The target is a YopX protein domain-containing protein, or possibly one domain of it: MKIGTDKNGKEIKIGDVLLYRELVGTEVEDEGDEVEYEEFDHYIQVLEKDNEVIVCDLDSDEWWFLHQFSFSDYKIVSDY

The starting binder is a 112-residue nanobody: EVQLVESGGGLVQAGGSLRLSCVASGITALPYIMAWYRQPPGNERDWVATIIGGSTTYADSVKGRFTVSRDNAKNTLYLQMNSLEPEDTATYYCWDKTFDIWGQGTLVTVSS

The site combines strands and loops, with the target's nonpolar Ile14, Leu47, Ile54, Cys56, Leu58 and aromatic Tyr80 alongside Gln45 and the charged stretch from Glu48 to Asp50. All structures and binding effects here are computational predictions, not bench measurements. Numbering is sequential along each chain, with no antibody scheme. Each step makes replacements in the parent, the best binder so far.

We begin with p.Thr28Val and p.Gly53Lys. Thr28 in CDR1 rests on target Ile14 and hydrogen-bonds to Glu48, both backbone to backbone and through a further bond; Gly53 in CDR2 grazes target Tyr80. Judged against the parent, the pair confers greatly diminished predicted binding. No reliable pose emerges, and either the lost hydroxyl or the added lysine could be responsible.

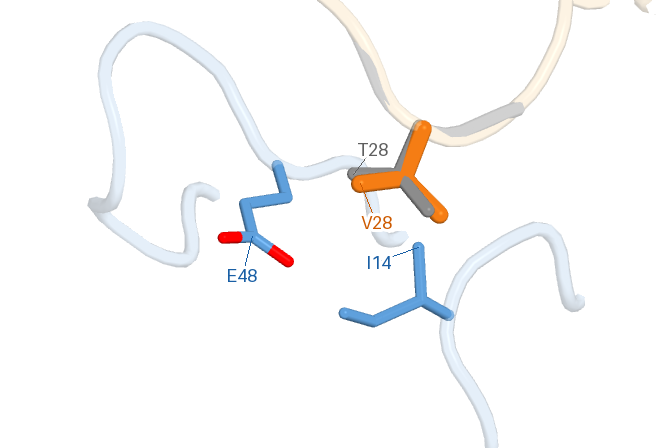
Binder p.Thr28Val near target Ile14 and Glu48, with the old side chain gray, the new one orange and target residues blue. These views use one predicted model apiece and draw its polar contacts as dashes; a bond that most other predictions lack is treated as absent in the text.

Next, p.Ile27His changes a CDR1 residue that lies against target Lys49. If it is made, binding is likely to be poorer. The variant cannot be placed with confidence. Perhaps a polar ring suits the lysine's hydrocarbon stem less well than isoleucine does.

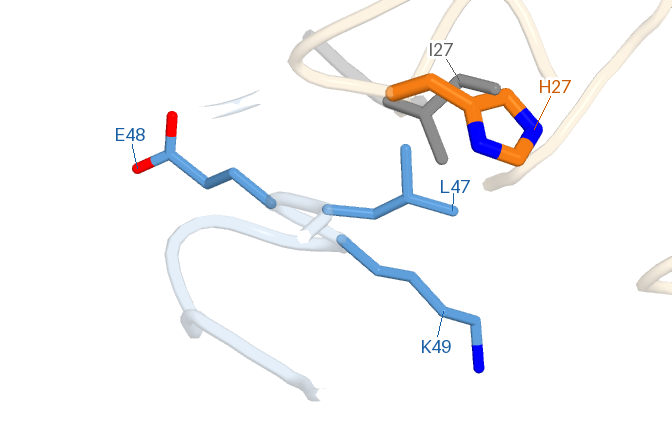
The p.Ile27His variant laid onto the parent's pose, beside target Leu47, Glu48 and Lys49.

The replacement p.Tyr32Lys removes a CDR1 ring that contacts target Val17, Leu58 and Tyr80, at a position whose backbone hydrogen-bonds to target Gln45. This variant's engagement likely fades sharply. Its pose is uncertain, but a charge would plausibly be costly in that largely nonpolar patch.

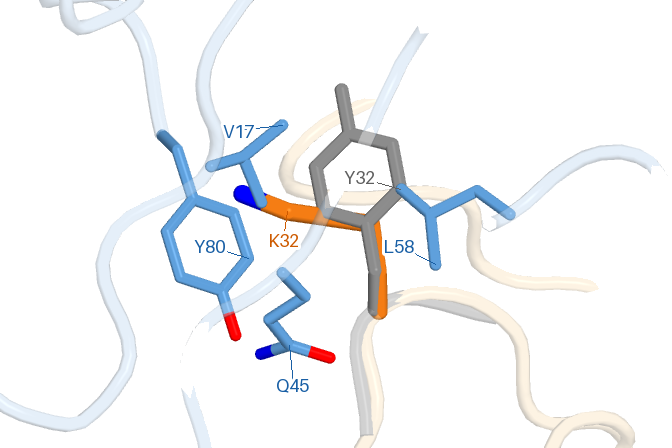
The p.Tyr32Lys variant on the parent's pose, with target Val17, Gln45, Leu58 and Tyr80.

Back at the isoleucine touching target Lys49, p.Ile27Glu introduces an acid. With it in place, predicted binding is weaker than the parent's, and there is no dependable pose. Any attraction to the lysine apparently fails to repay the lost nonpolar contact, possibly because target Glu48 and Asp50 are nearby.

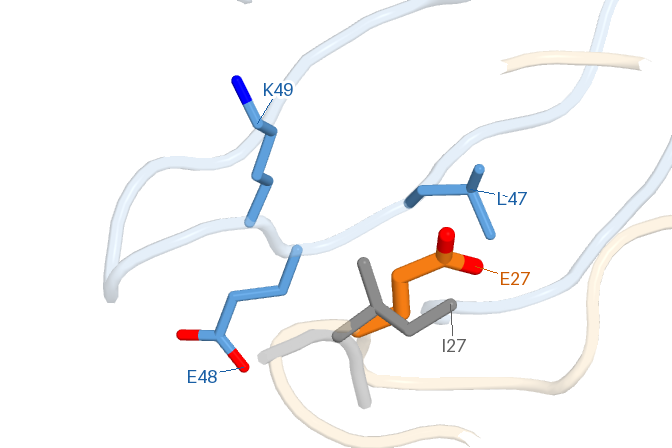
The p.Ile27Glu variant on the parent's pose, with target Leu47, Glu48 and Lys49.

The following step pairs p.Ile27Tyr, at that same contact with target Lys49, with p.Ile33Leu, where CDR1 just brushes target Leu58. Compared with the parent, they confer much diminished computed binding. The complex is left unresolved. Tyrosine may be too bulky, though its effect cannot be separated from the leucine's.

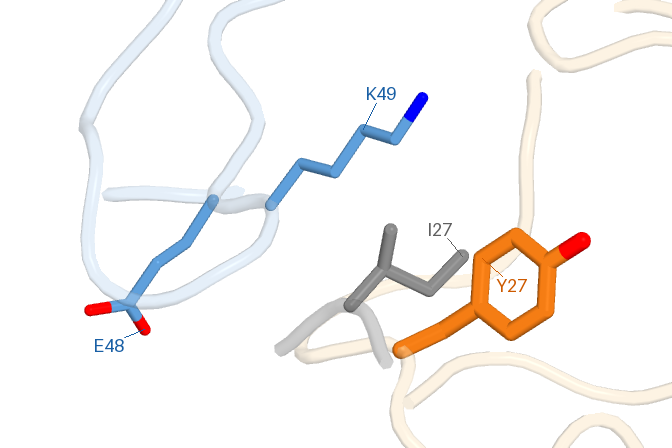
Binder p.Ile27Tyr beside target Glu48 and Lys49.

Now p.Gly26Ser accompanies p.Ile33Pro. Gly26 in CDR1 shares a backbone hydrogen bond with target Asp50, while Ile33 skims target Leu58. If both are made, binding is expected to be far poorer. No convincing pose results. Losing glycine and gaining proline both restrict the backbone, so either might distort the loop.

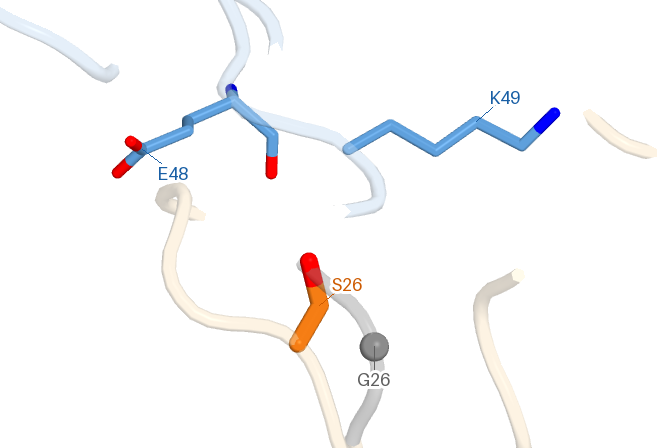
Binder p.Gly26Ser laid onto the parent's pose, near target Glu48 and Lys49.

In p.Tyr32Asn, a small amide replaces the ring lying against target Val17, Leu58 and Tyr80. Predicted engagement fades, and the binder's placement is unclear. A polar group is probably a poor partner for those side chains.

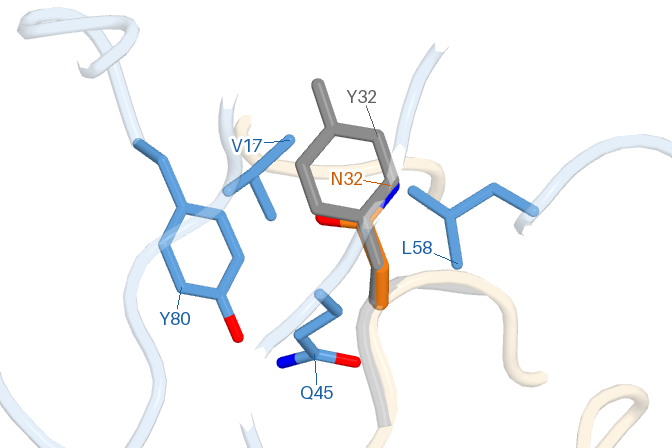
The p.Tyr32Asn variant on the parent's pose, among target Val17, Gln45, Leu58 and Tyr80.

The replacement p.Tyr32Ile offers the same target patch a branched hydrocarbon. With it, modelled binding is weaker than the parent's, again without a trustworthy pose. Hydrophobicity alone seems insufficient; branching close to the backbone may fit badly here.

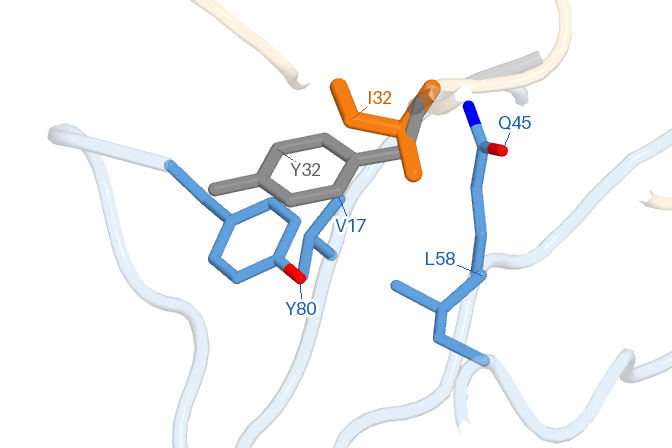
Binder p.Tyr32Ile among target Val17, Gln45, Leu58 and Tyr80.

In CDR3, p.Phe99Ser changes a residue nestled against target Leu47, Lys49 and Ile54. Relative to the parent, it confers diminished predicted binding. New contacts cannot be assigned, but serine presumably cannot cover the nonpolar surface that the ring does. The starting design is still the parent.

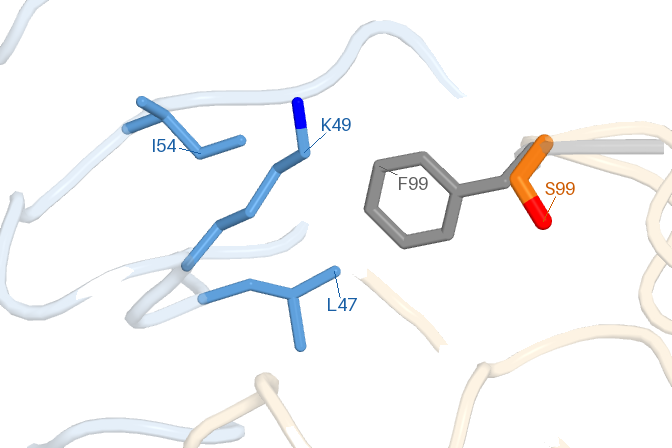
The p.Phe99Ser variant on the parent's pose, with target Leu47, Lys49 and Ile54.

Then p.Ala29Pro and p.Tyr32Ala arrive together in CDR1. Ala29 touches target Ile14, and Tyr32 meets target Val17, Leu58 and Tyr80. If both are made, binding is likely to be better, and this variant becomes the parent.

Pro29 reaches target Ile14, Gly15 and Leu47. Ala32 gives up target Val17 but keeps Leu58, Tyr80 and the backbone bond to Gln45. Elsewhere, binder Ile27 gains target Leu47, and CDR2 engages target Tyr80 through Ile52 and a backbone bond from Gly54. On the binder, Thr28 loses its additional bond to target Glu48, Leu30 its bond to target Gln45, and Phe99 its contact with target Leu47. Proline may brace the loop while alanine lets CDR2 approach, but neither can be credited alone.

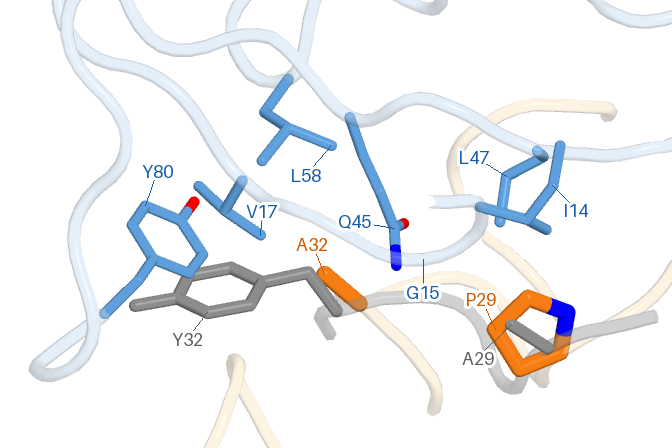
Binder p.Tyr32Ala and p.Ala29Pro with target Ile14, Gly15, Val17, Gln45, Leu47, Leu58 and Tyr80.

On this parent come p.Thr28Tyr and p.Pro29Ile. Thr28 lies against target Glu48 and bonds to its backbone; Pro29 covers target Ile14, Gly15 and Leu47. The variant's engagement likely fades. It adopts a different pose, with Tyr28 bonding to the backbone of target Gly25 and contacting Gly25, Glu27 and Val35, while Ile29 finds no consistent partner. This suggests that the replaced pair helps position CDR1.

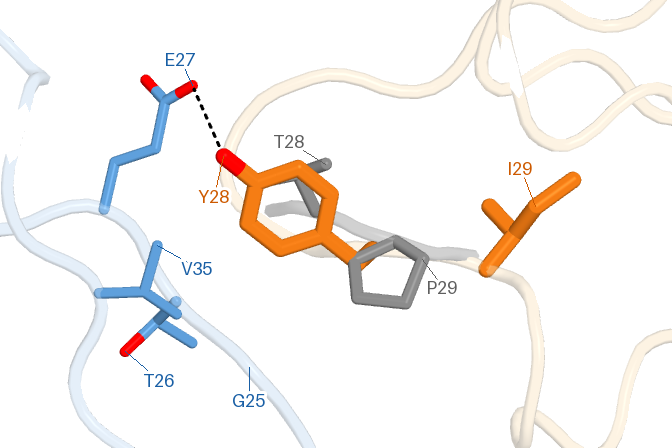
Binder p.Thr28Tyr and p.Pro29Ile, with the parent laid onto the new pose, near target Gly25, Thr26, Glu27 and Val35.

The pair p.Pro29Asp and p.Ser55Asp alters that same proline and a CDR2 serine in glancing contact with target Tyr80. With both in place, predicted binding is far weaker than the parent's. No pose is secure. A carboxylate facing target Ile14 and Leu47 is a plausible cause, although binder Asp55 may contribute.

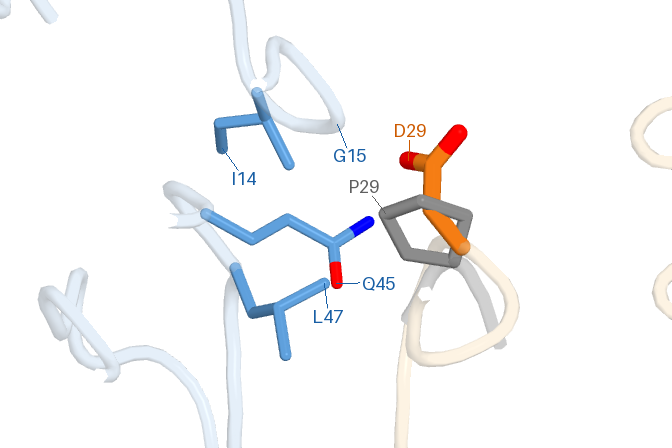
Binder p.Pro29Asp with target Ile14, Gly15, Gln45 and Leu47.

Further along CDR1, p.Pro31Leu replaces a proline seated on target Leu47. Judged against the parent, it confers greatly diminished predicted binding, with no settled placement. The compact ring may supply both a close fit and a backbone restraint that leucine lacks.

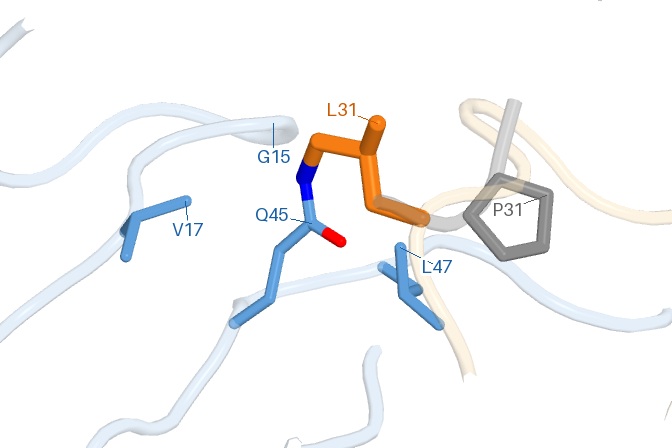
Binder p.Pro31Leu with target Gly15, Val17, Gln45 and Leu47.

Another step combines p.Gly26Val and p.Ile27Val. The glycine bonds to the backbone of target Asp50, and the isoleucine spans target Leu47 and Lys49. If both are made, binding is likely to be much poorer. The geometry is uncertain: valine could strain the backbone at position 26, fall short at 27, or both.

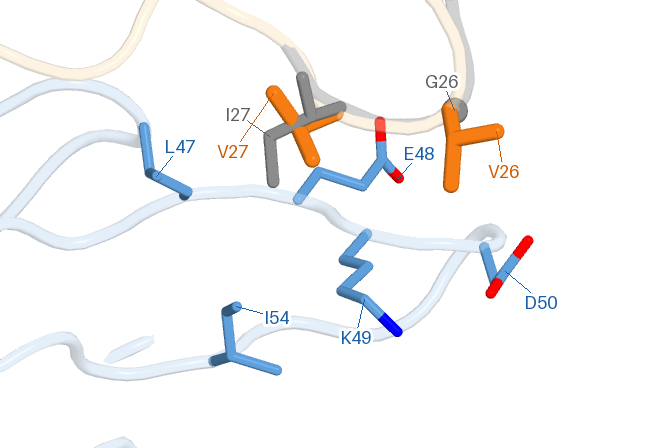
Binder p.Ile27Val and p.Gly26Val with target Leu47, Glu48, Lys49, Asp50 and Ile54.

In CDR2, p.Gly53Tyr and p.Gly54Trp add rings where Gly53 grazes target Tyr80 and Gly54 bonds to its backbone. Computed engagement fades. Tyr53 reaches target Val17 and Ser78, Trp54 also meets Ser78, and binder Leu30 regains its bond to target Gln45. However, target Tyr80 loses that CDR2 backbone bond and its contacts with binder Ala32 and Ile52, which seems to outweigh the gains.

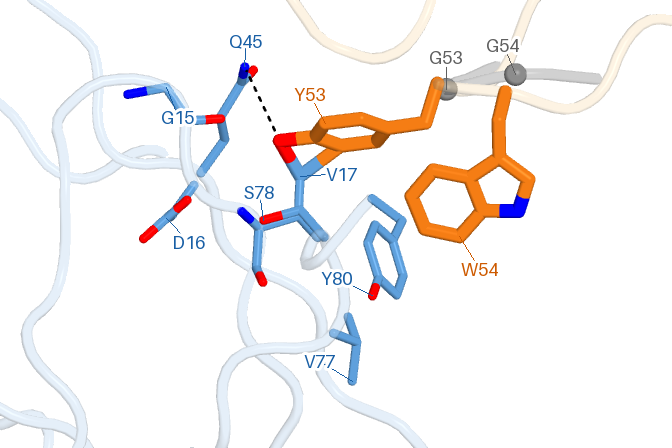
Binder p.Gly53Tyr and p.Gly54Trp with target Gly15, Asp16, Val17, Gln45, Val77, Ser78 and Tyr80.

Nearby, p.Ile52Leu moves the branch point of a side chain resting on target Tyr80. With leucine there, predicted binding is weaker than the parent's. Leu52 hardly reaches the tyrosine, so shape probably matters even between isomers.

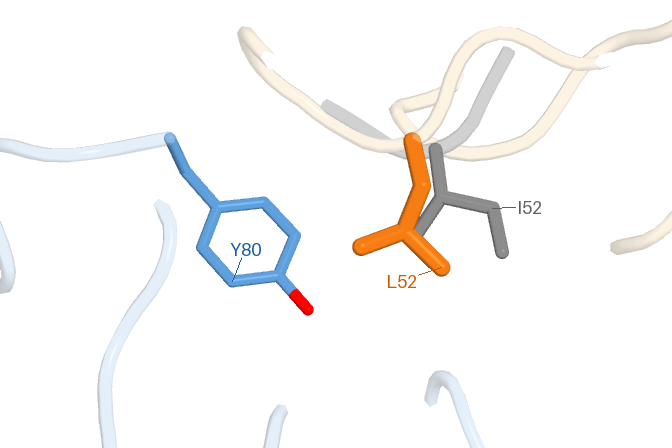
Binder p.Ile52Leu beside target Tyr80.

Next are p.Leu30Tyr and p.Phe99Trp. Leu30 only skims target Gln45 and Leu47, whereas Phe99 now sits against target Lys49, Ile54, Cys56 and Trp63. Set against the parent, the pair confers much diminished modelled binding. No credible pose is found; either larger side chain might crowd the interface.

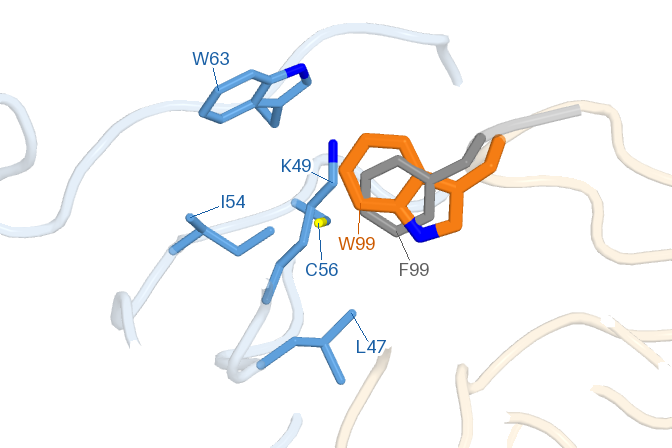
Binder p.Phe99Trp with target Leu47, Lys49, Ile54, Cys56 and Trp63.

The replacement p.Thr98Met changes a CDR3 residue touching target Cys56. This variant's engagement likely intensifies greatly, and it becomes the parent. Met98 keeps target Cys56 and also reaches Asp61. Its longer, flexible, nonpolar side chain probably follows this surface more closely than threonine can.

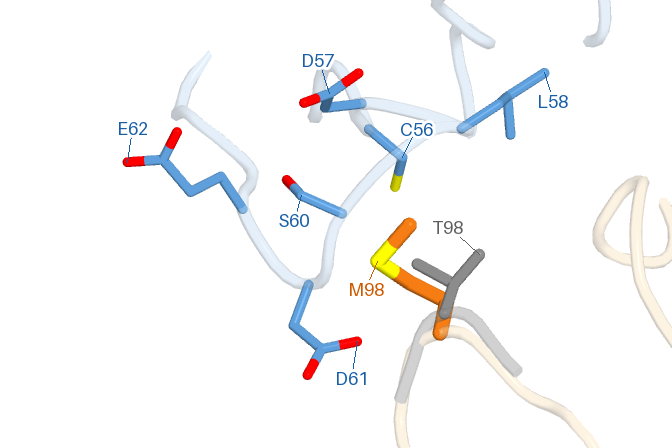
Binder p.Thr98Met with target Cys56, Asp57, Leu58, Ser60, Asp61 and Glu62.

The pair p.Ile33Gln and p.Gly54Pro replaces an isoleucine lightly touching target Leu58 and Tyr80, and the glycine bonded to Tyr80's backbone. With both in place, predicted binding is far weaker than the parent's. Gln33 contacts target Leu58 and hydrogen-bonds to its backbone. Pro54 meets target Asp79 and Tyr80, but without the backbone bond. Proline's rigidity and missing amide hydrogen could explain the result, though the glutamine may share responsibility.

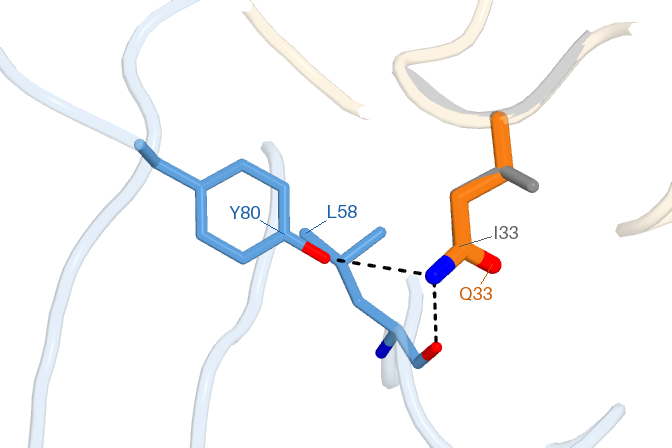
Binder p.Ile33Gln beside target Leu58 and Tyr80.

The best design overall carries p.Ala29Pro, p.Tyr32Ala and p.Thr98Met, has a confidently modelled interface, and is predicted to bind far better than the start: EVQLVESGGGLVQAGGSLRLSCVASGITPLPAIMAWYRQPPGNERDWVATIIGGSTTYADSVKGRFTVSRDNAKNTLYLQMNSLEPEDTATYYCWDKMFDIWGQGTLVTVSS

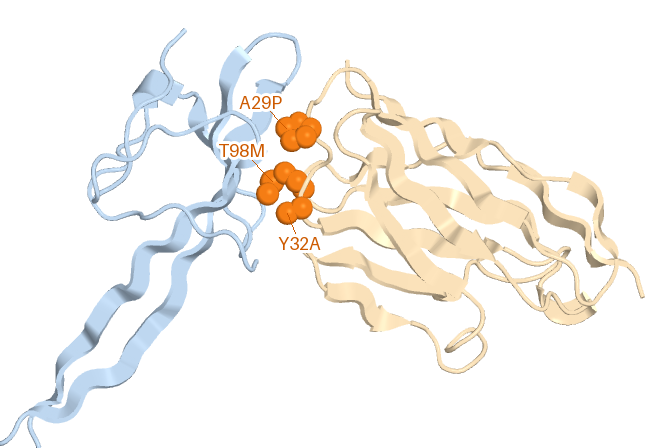
The whole final complex, with the target pale blue, the binder pale orange and side chains that differ from the start as orange spheres.

For this target, the predictions favor close nonpolar packing supported by backbone hydrogen bonds. In the binder's CDR1, Gly26, Thr28 and Ala32 bond to target Asp50, Glu48 and Gln45 respectively, while Ile27, Pro29 and Pro31 gather around target Leu47. Proline at 29 and alanine at 32 are supported as a pair. In CDR2, the preference is for isoleucine at 52 and glycine at 54, holding target Tyr80. In CDR3, it is for a long, flexible methionine at 98 over target Cys56 and Asp61, and phenylalanine at 99 against target Lys49, Ile54, Cys56 and Trp63.

The predictions disfavor polar or charged replacements at binder positions 27, 32 and 99, and even hydrophobic ones of a different shape, such as leucine at 31 or 52 and isoleucine at 32. Replacing the glycines at 26, 53 and 54 also looks unfavorable, although that evidence comes only from paired changes.